The target is a SnoaL-like domain-containing protein from Actinomycetes.

Target sequence: MSAAEVFAQVDRLDPDAMSALLAEDATMVFGNGDPLVGREAILAGNIAFLGYVKGLRHEIRREWTVGDTTVAETDVTYTRRDDKQVTVPAVSIWRVGGDGLITDFRVFYDPAPVFAP

Starting nanobody sequence: QVQLQESGGGLVQAGDSLRLSCAASGRTYLINRIGWFRQAPGKEREFVAGIKWKSGSTHYADFVKGRFTISRDNVKNTVYLQMNSLKPEDTAVYYCAALLLPYRELPEQYFLYWGQGTQVTVSS

In silico complex, binder last:
Amino acid sequence: MSAAEVFAQVDRLDPDAMSALLAEDATMVFGNGDPLVGREAILAGNIAFLGYVKGLRHEIRREWTVGDTTVAETDVTYTRRDDKQVTVPAVSIWRVGGDGLITDFRVFYDPAPVFAP
Amino acid sequence: QVQLQESGGGLVQAGDSLRLSCAASGRTYLINRIGWFRQAPGKEREFVAGIKWKSGSTHYADFVKGRFTISRDNVKNTVYLQMNSLKPEDTAVYYCAALLLPYRELPEQYFLYWGQGTQVTVSS
């Protein structure tokens, strides 16, 4: 599953579109946050995220795939609820299982600019 | 989509105890943590105590010094702040607030939903 395919769904800000990419027992970790384990926890986390932002867009700079693992270097633009836009660099790493679904998804970034006053 | 309602504030004497309640309603499955904050007149709002919604793990500000205890009732979707050995310095409006994202840091700006506050007044 390419970075373009993944981020096309992620950027929709539709928790169901995101959930459809994931294995039932998938794990997601954002920054220095606690892991979200399983589709139910991930769905709740994604719905919660919509309380903070109303827009999301990834620009892919580079990507690498080695075996089942993809690493994507991106610039991510968030549209905040106050209509300000914030762009931060982020690295996303995911693994795909035998069924073609994502089993692990990790985002390395500094979210502080998104949550600034 | 989460509503919080504090109760249990009032006027008490120094040395007394008081228990605050924070009733959560709405999409409570989205809550990661509940925190208590307080704001005294002319001062900035400050963190008091926090609790993870599912696990019950707690965290306290240093000034609490074991006098306050945060707890939860999973059946009632309610978080409590038990305040013992109250001092006039504890006089403030107390707020509960909900953190929805799984962040380990508890800065005030990450708490998305807030109650209206309950006044605690401790006379000498």
């Amino acid at each position: 599953m390419s970075a373009a395919e993944v981020f096309a769904q992620v950027d929709r800000l539709d928790p169901d579109a995101m959930s459809a990419l994931l294995a039932e027992d998938a794990t997601m970790v954002f920054g220095n946050g606690d892991p979200l384990v399983g589709r139910e926890a991930i769905l709740a986390g994604n719905i919660a995220f919509l309380g903070y932002v109303k827009g999301l867009r990834h620009e892919i700079r580079r990507e690498w795939t080695v075996g089942d693992t993809t690493v994507a270097e991106t610039d991510v633009t968030y549209t905040r609820r106050d209509d300000k836009q914030v762009t931060v660099p982020a690295v996303s790493i995911w693994r795909v299982g035998g069924d073609g679904l994502i089993t692990d998804f990790r985002v390395f970034y500094d979210p502080a600019p998104v949550f600034a006053p | 989509q989460v509503q919080l309602q504090e109760s249990g504030g009032g006027l008490v004497q120094a040395g007394d105890s008081l228990r605050l309640s924070c009733a959560a309603s709405g999409r409570t499955y989205l809550i990661n943590r509940i925190g208590w904050f307080r704001q005294a007149p002319g001062k900035e709002r400050e963190f008091v105590a926090g609790i993870k919604w599912k696990s019950g793990s707690t965290h306290y500000a240093d000034f609490v010094k074991g006098r306050f205890t945060i707890s939860r009732d999973n059946v009632k979707n309610t978080v409590y702040l038990q305040m013992n050995s109250l001092k006039p310095e504890d006089t403030a409006v107390y707020y509960c607030a909900a953190l929805l994202l799984p962040y380990r840091e508890l800065p005030e700006q990450y708490f998305l939903y807030w109650g209206q506050g309950t006044q605690v007044t401790v006379s000498s």

Every structure here, and every gain, loss or lack of change, is a computed estimate rather than a measurement.

The first trial, R33N+P102K, is expected to hurt badly. Binder R33 in CDR1 forms a salt bridge with target D34, while P102 in CDR3 makes a backbone hydrogen bond to D34 and rests against it and target L36. Asparagine lacks the charge and lysine lacks proline's rigidity. The model cannot dock the variant reliably, and either substitution could be responsible.

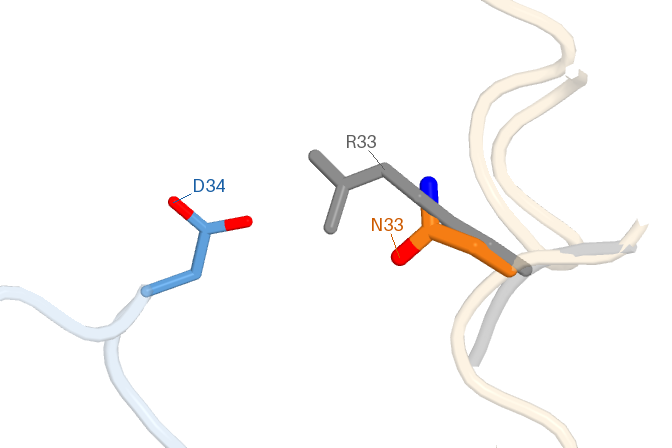
R33N by target D34, overlaid on the parent's pose, with the old side chain gray, the new one orange and target residues blue. These views use one predicted model apiece and draw its polar contacts as dashes; the description keeps to bonds found in a majority of the models.

With L30D+R33L, predicted affinity decreases sharply and no dependable pose emerges. L30 in CDR1 lies against target A44 and I47, a nonpolar surface poorly suited to aspartate, and leucine cannot reproduce R33's salt bridge.

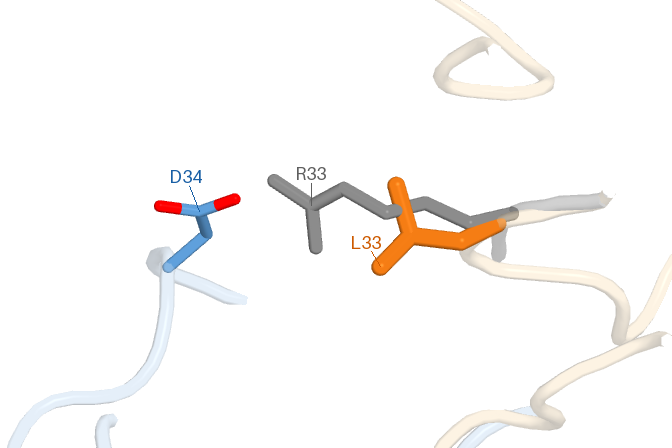
R33L near target D34, overlaid on the parent's pose.

L99F+L101V makes the nanobody much less likely to bind, by the model, and leaves its placement uncertain. In CDR3, L99 only grazes target Y52, but L101 nestles among target A48, F49 and Y52 and F115. Valine may be too short to fill that space, though the bulkier F99 could also interfere.

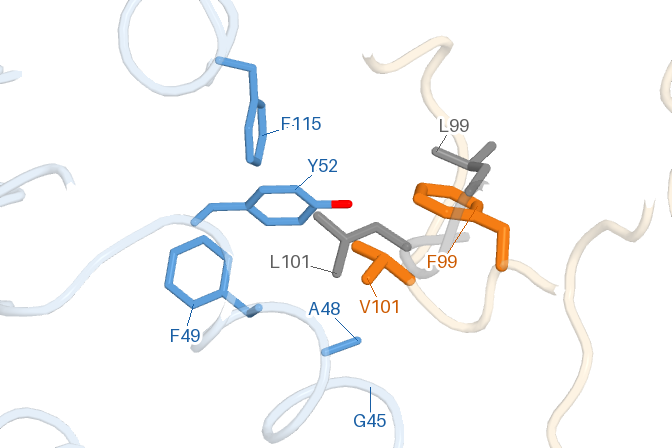
L101V and L99F with target G45, A48, F49, Y52 and F115.

L100I+R104Y is expected to reduce affinity greatly, again without a credible pose. L100 sits on target A48, and R104 hydrogen-bonds to target N32 and pairs with D34. Tyrosine removes a positive charge beside that acid, while isoleucine's branching may alter the loop's fit.

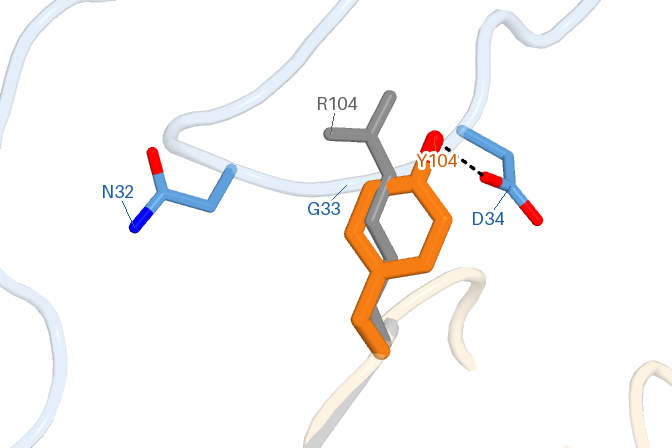
R104Y with target N32, G33 and D34.

For N32Y, predicted affinity increases. The binder's N32, in CDR1, has no lasting contact with the target, whereas tyrosine reaches target D34, leaning on it and forming a hydrogen bond. That extra reach probably explains the gain, and this variant becomes the parent sequence.

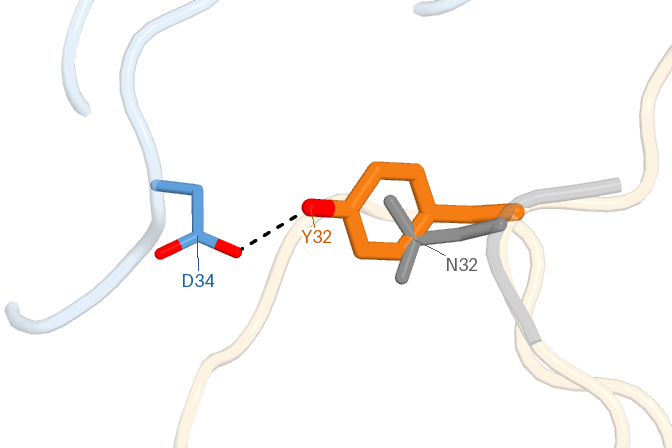
Binder substitution N32Y beside target D34.

Y103D is expected to hurt severely. The CDR3 tyrosine packs against target F115, and with aspartate the model finds no convincing complex. This lone substitution suggests that a small, charged group is a poor replacement for a ring here, particularly with the acidic target D34 nearby.

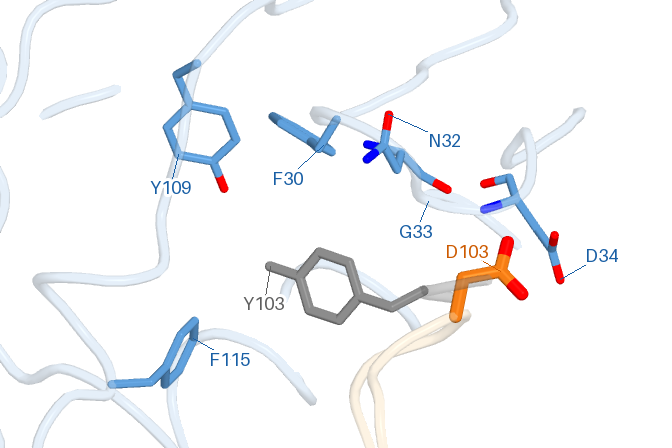
Y103D with target F30, N32, G33, D34, Y109 and F115.

Predicted affinity falls steeply with R27I+P102M, and the pose is unresolved. R27 in CDR1 merely brushes target I47, so suspicion falls more on losing P102 from its seat against target D34 and L36. Methionine is nonpolar but cannot restrain the backbone as proline does.

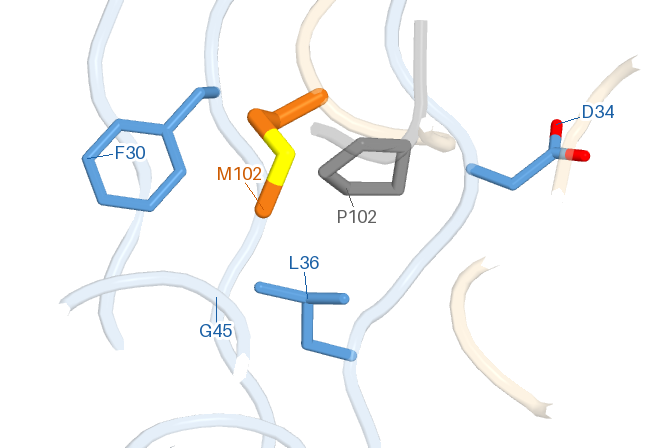
P102M with target F30, D34, L36 and G45.

R33Y+P102R is far less likely to bind, by the model, which cannot settle on a placement. In this parent sequence R33 hardly contacts target D34, while P102 retains its hydrogen bond and packing. Losing proline is therefore the likelier cause, even with a replacement whose charge complements D34.

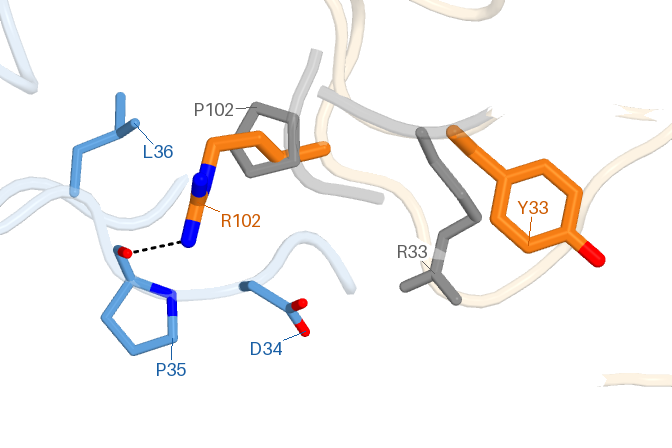
P102R and R33Y with target D34, P35 and L36.

Q109E leaves predicted affinity essentially unchanged. The CDR3 glutamine rests on target F115, and the similarly sized glutamate only skims it, so that contact seems to matter little. The parent sequence is retained.

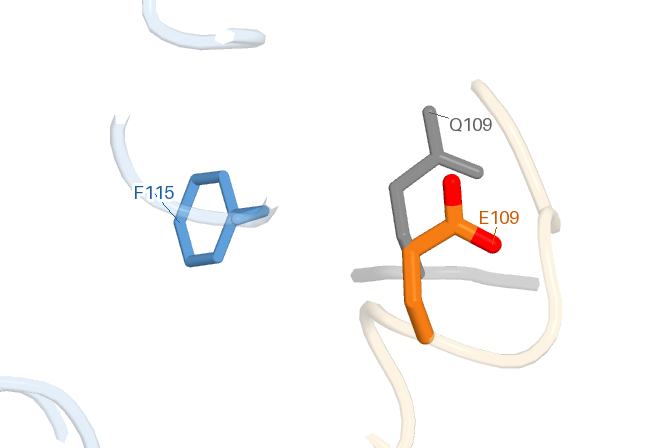
Binder substitution Q109E beside target F115.

L101F+Y110S is expected to reduce affinity drastically and gives no trustworthy pose. Phenylalanine may crowd the space L101 occupies against target A48, F49 and Y52. Y110 in CDR3 packs on target F115 and hydrogen-bonds through its backbone to Y52, and serine has no ring to supply that packing.

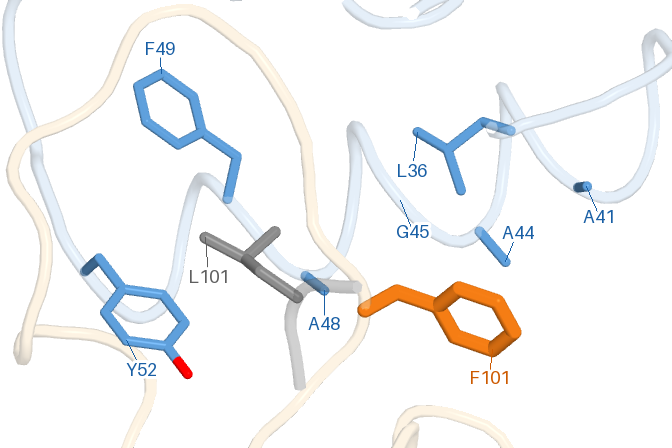
L101F overlaid on the parent's pose, with target L36, A41, A44, G45, A48, F49 and Y52.

R27T+P102Y brings a large decrease in predicted affinity, with no reliable docking. Threonine replaces an arginine that scarcely meets target I47, while tyrosine puts a bulky ring where proline fits against target D34 and L36. Every P102 replacement so far fares poorly, though always alongside another substitution.

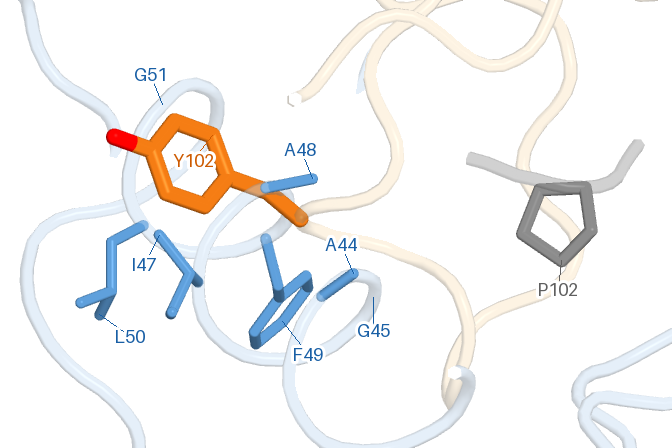
P102Y overlaid on the parent's pose, with target A44, G45, I47, A48, F49, L50 and G51.

P107F+Q109E is expected to enhance affinity. Since Q109E alone is neutral, the gain points to P107F in CDR3, by itself or together with the glutamate. The contacts do not explain it: neither proline nor phenylalanine touches the target consistently, and E109 again only skims target F115. Both substitutions enter the parent sequence.

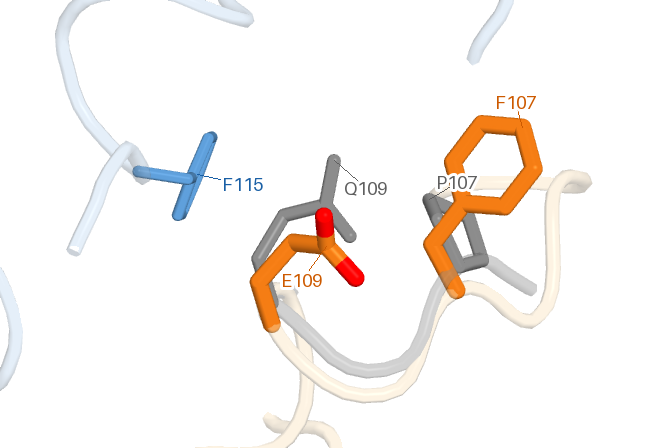
Q109E and P107F with target F115.

R27L+Y103F is expected to help. Leucine gives up R27's glancing contact with target I47, and F103 loses tyrosine's hydrogen bond to target Y109 but stays against F115. Elsewhere, binder R104 gains a hydrogen bond to the backbone of target N32, and binder E109 settles on target P117. Taken with Y103D, this suggests the ring matters more than its hydroxyl. The credit cannot be divided, and both are carried forward.

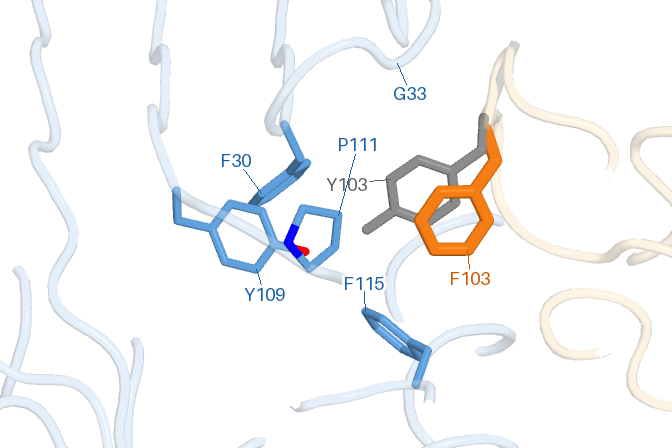
Y103F with target F30, G33, Y109, P111 and F115.

With L99I+R104K, predicted affinity stays about level. Isoleucine grazes target Y52 just as leucine does. Lysine still lies against target N32 and D34 but lacks arginine's hydrogen bond and salt bridge. Binder L100 loses its packing on target Y52, while new contacts, binder Y29 on target A44 and binder F103 on target Y52, may compensate. Neither substitution is kept.

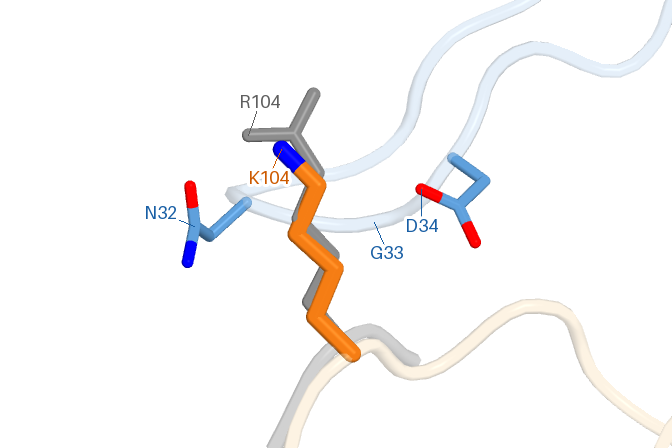
R104K with target N32, G33 and D34.

L30M+L101F is much less likely to bind, by the model. Methionine keeps target I47 and A48 but loses A44. F101 holds target F49 and Y52 while trading A48 and F115 for F30 and G45. Although binder F103 gains contact with target Y52, L100 loses both its packing and its backbone hydrogen bond there. The larger ring may displace the loop, but methionine could contribute too.

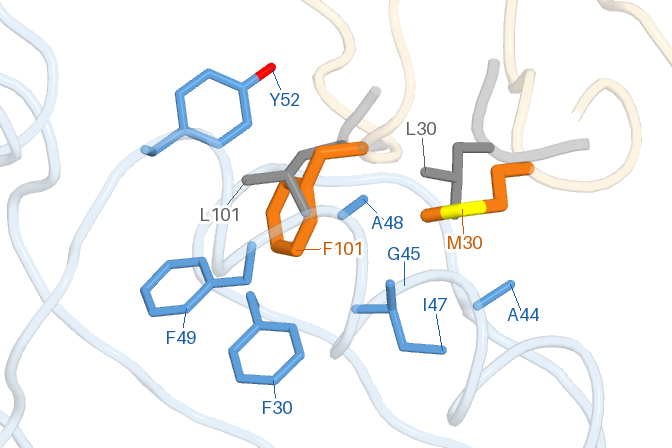
L101F and L30M with target F30, A44, G45, I47, A48, F49 and Y52.

L99A+L100Y is expected to hurt considerably. Alanine drops L99's faint contact with target Y52, and Y100 keeps target A48 but loses leucine's packing and backbone hydrogen bond to Y52. The loop appears to shift: binder P102 no longer packs on target D34, binder E109 leaves target P117, and R104 changes how it bonds to target N32. New contacts, binder F103 on target F30 and E105 on target N32, apparently do not make up for this.

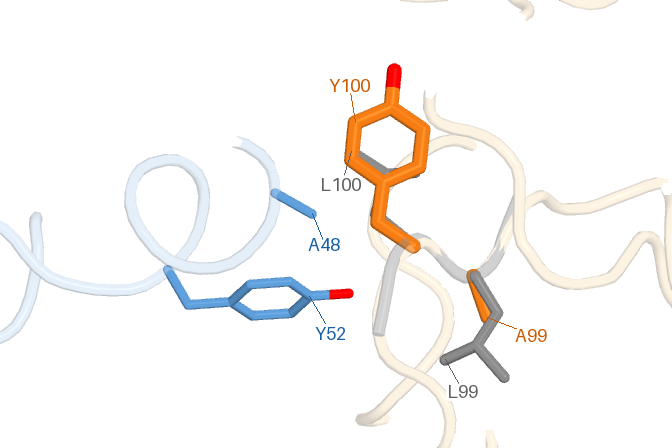
L100Y and L99A with target A48 and Y52.

The best design overall carries R27L+N32Y+Y103F+P107F+Q109E. Its interface is modelled with confidence, and it is predicted to bind far better than the starting nanobody.

Final sequence: QVQLQESGGGLVQAGDSLRLSCAASGLTYLIYRIGWFRQAPGKEREFVAGIKWKSGSTHYADFVKGRFTISRDNVKNTVYLQMNSLKPEDTAVYYCAALLLPFRELFEEYFLYWGQGTQVTVSS

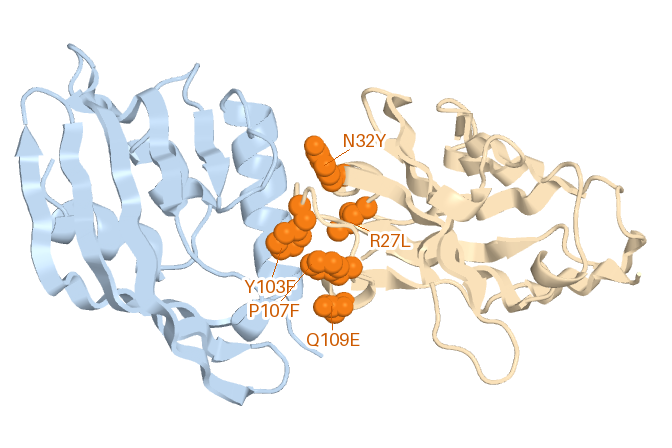
The final complex, with the target pale blue, the binder pale orange and side chains that differ from the start as orange spheres.

The predictions favor nonpolar side chains of moderate size against the target's helical surface from A44 to Y52, supplied by binder L30, L100, L101 and L112. Against target F115 they favor aromatic rings, binder F103 and Y110. Around target D34 they favor hydrogen-bond donors and positive charge, from binder Y32, K52 and R104 (lysine appears tolerable at 104), with P102 presenting its backbone to D34. Binder E105 adds a hydrogen bond to target N32, and F107 is favored for reasons the contacts leave unclear.

The clearest thing to avoid is aspartate at binder position 103. Replacing P102 or R33, resizing L101, changing L30 or L100, putting tyrosine at 104 and removing the ring at 110 also look unfavorable, though that evidence comes entirely from paired substitutions.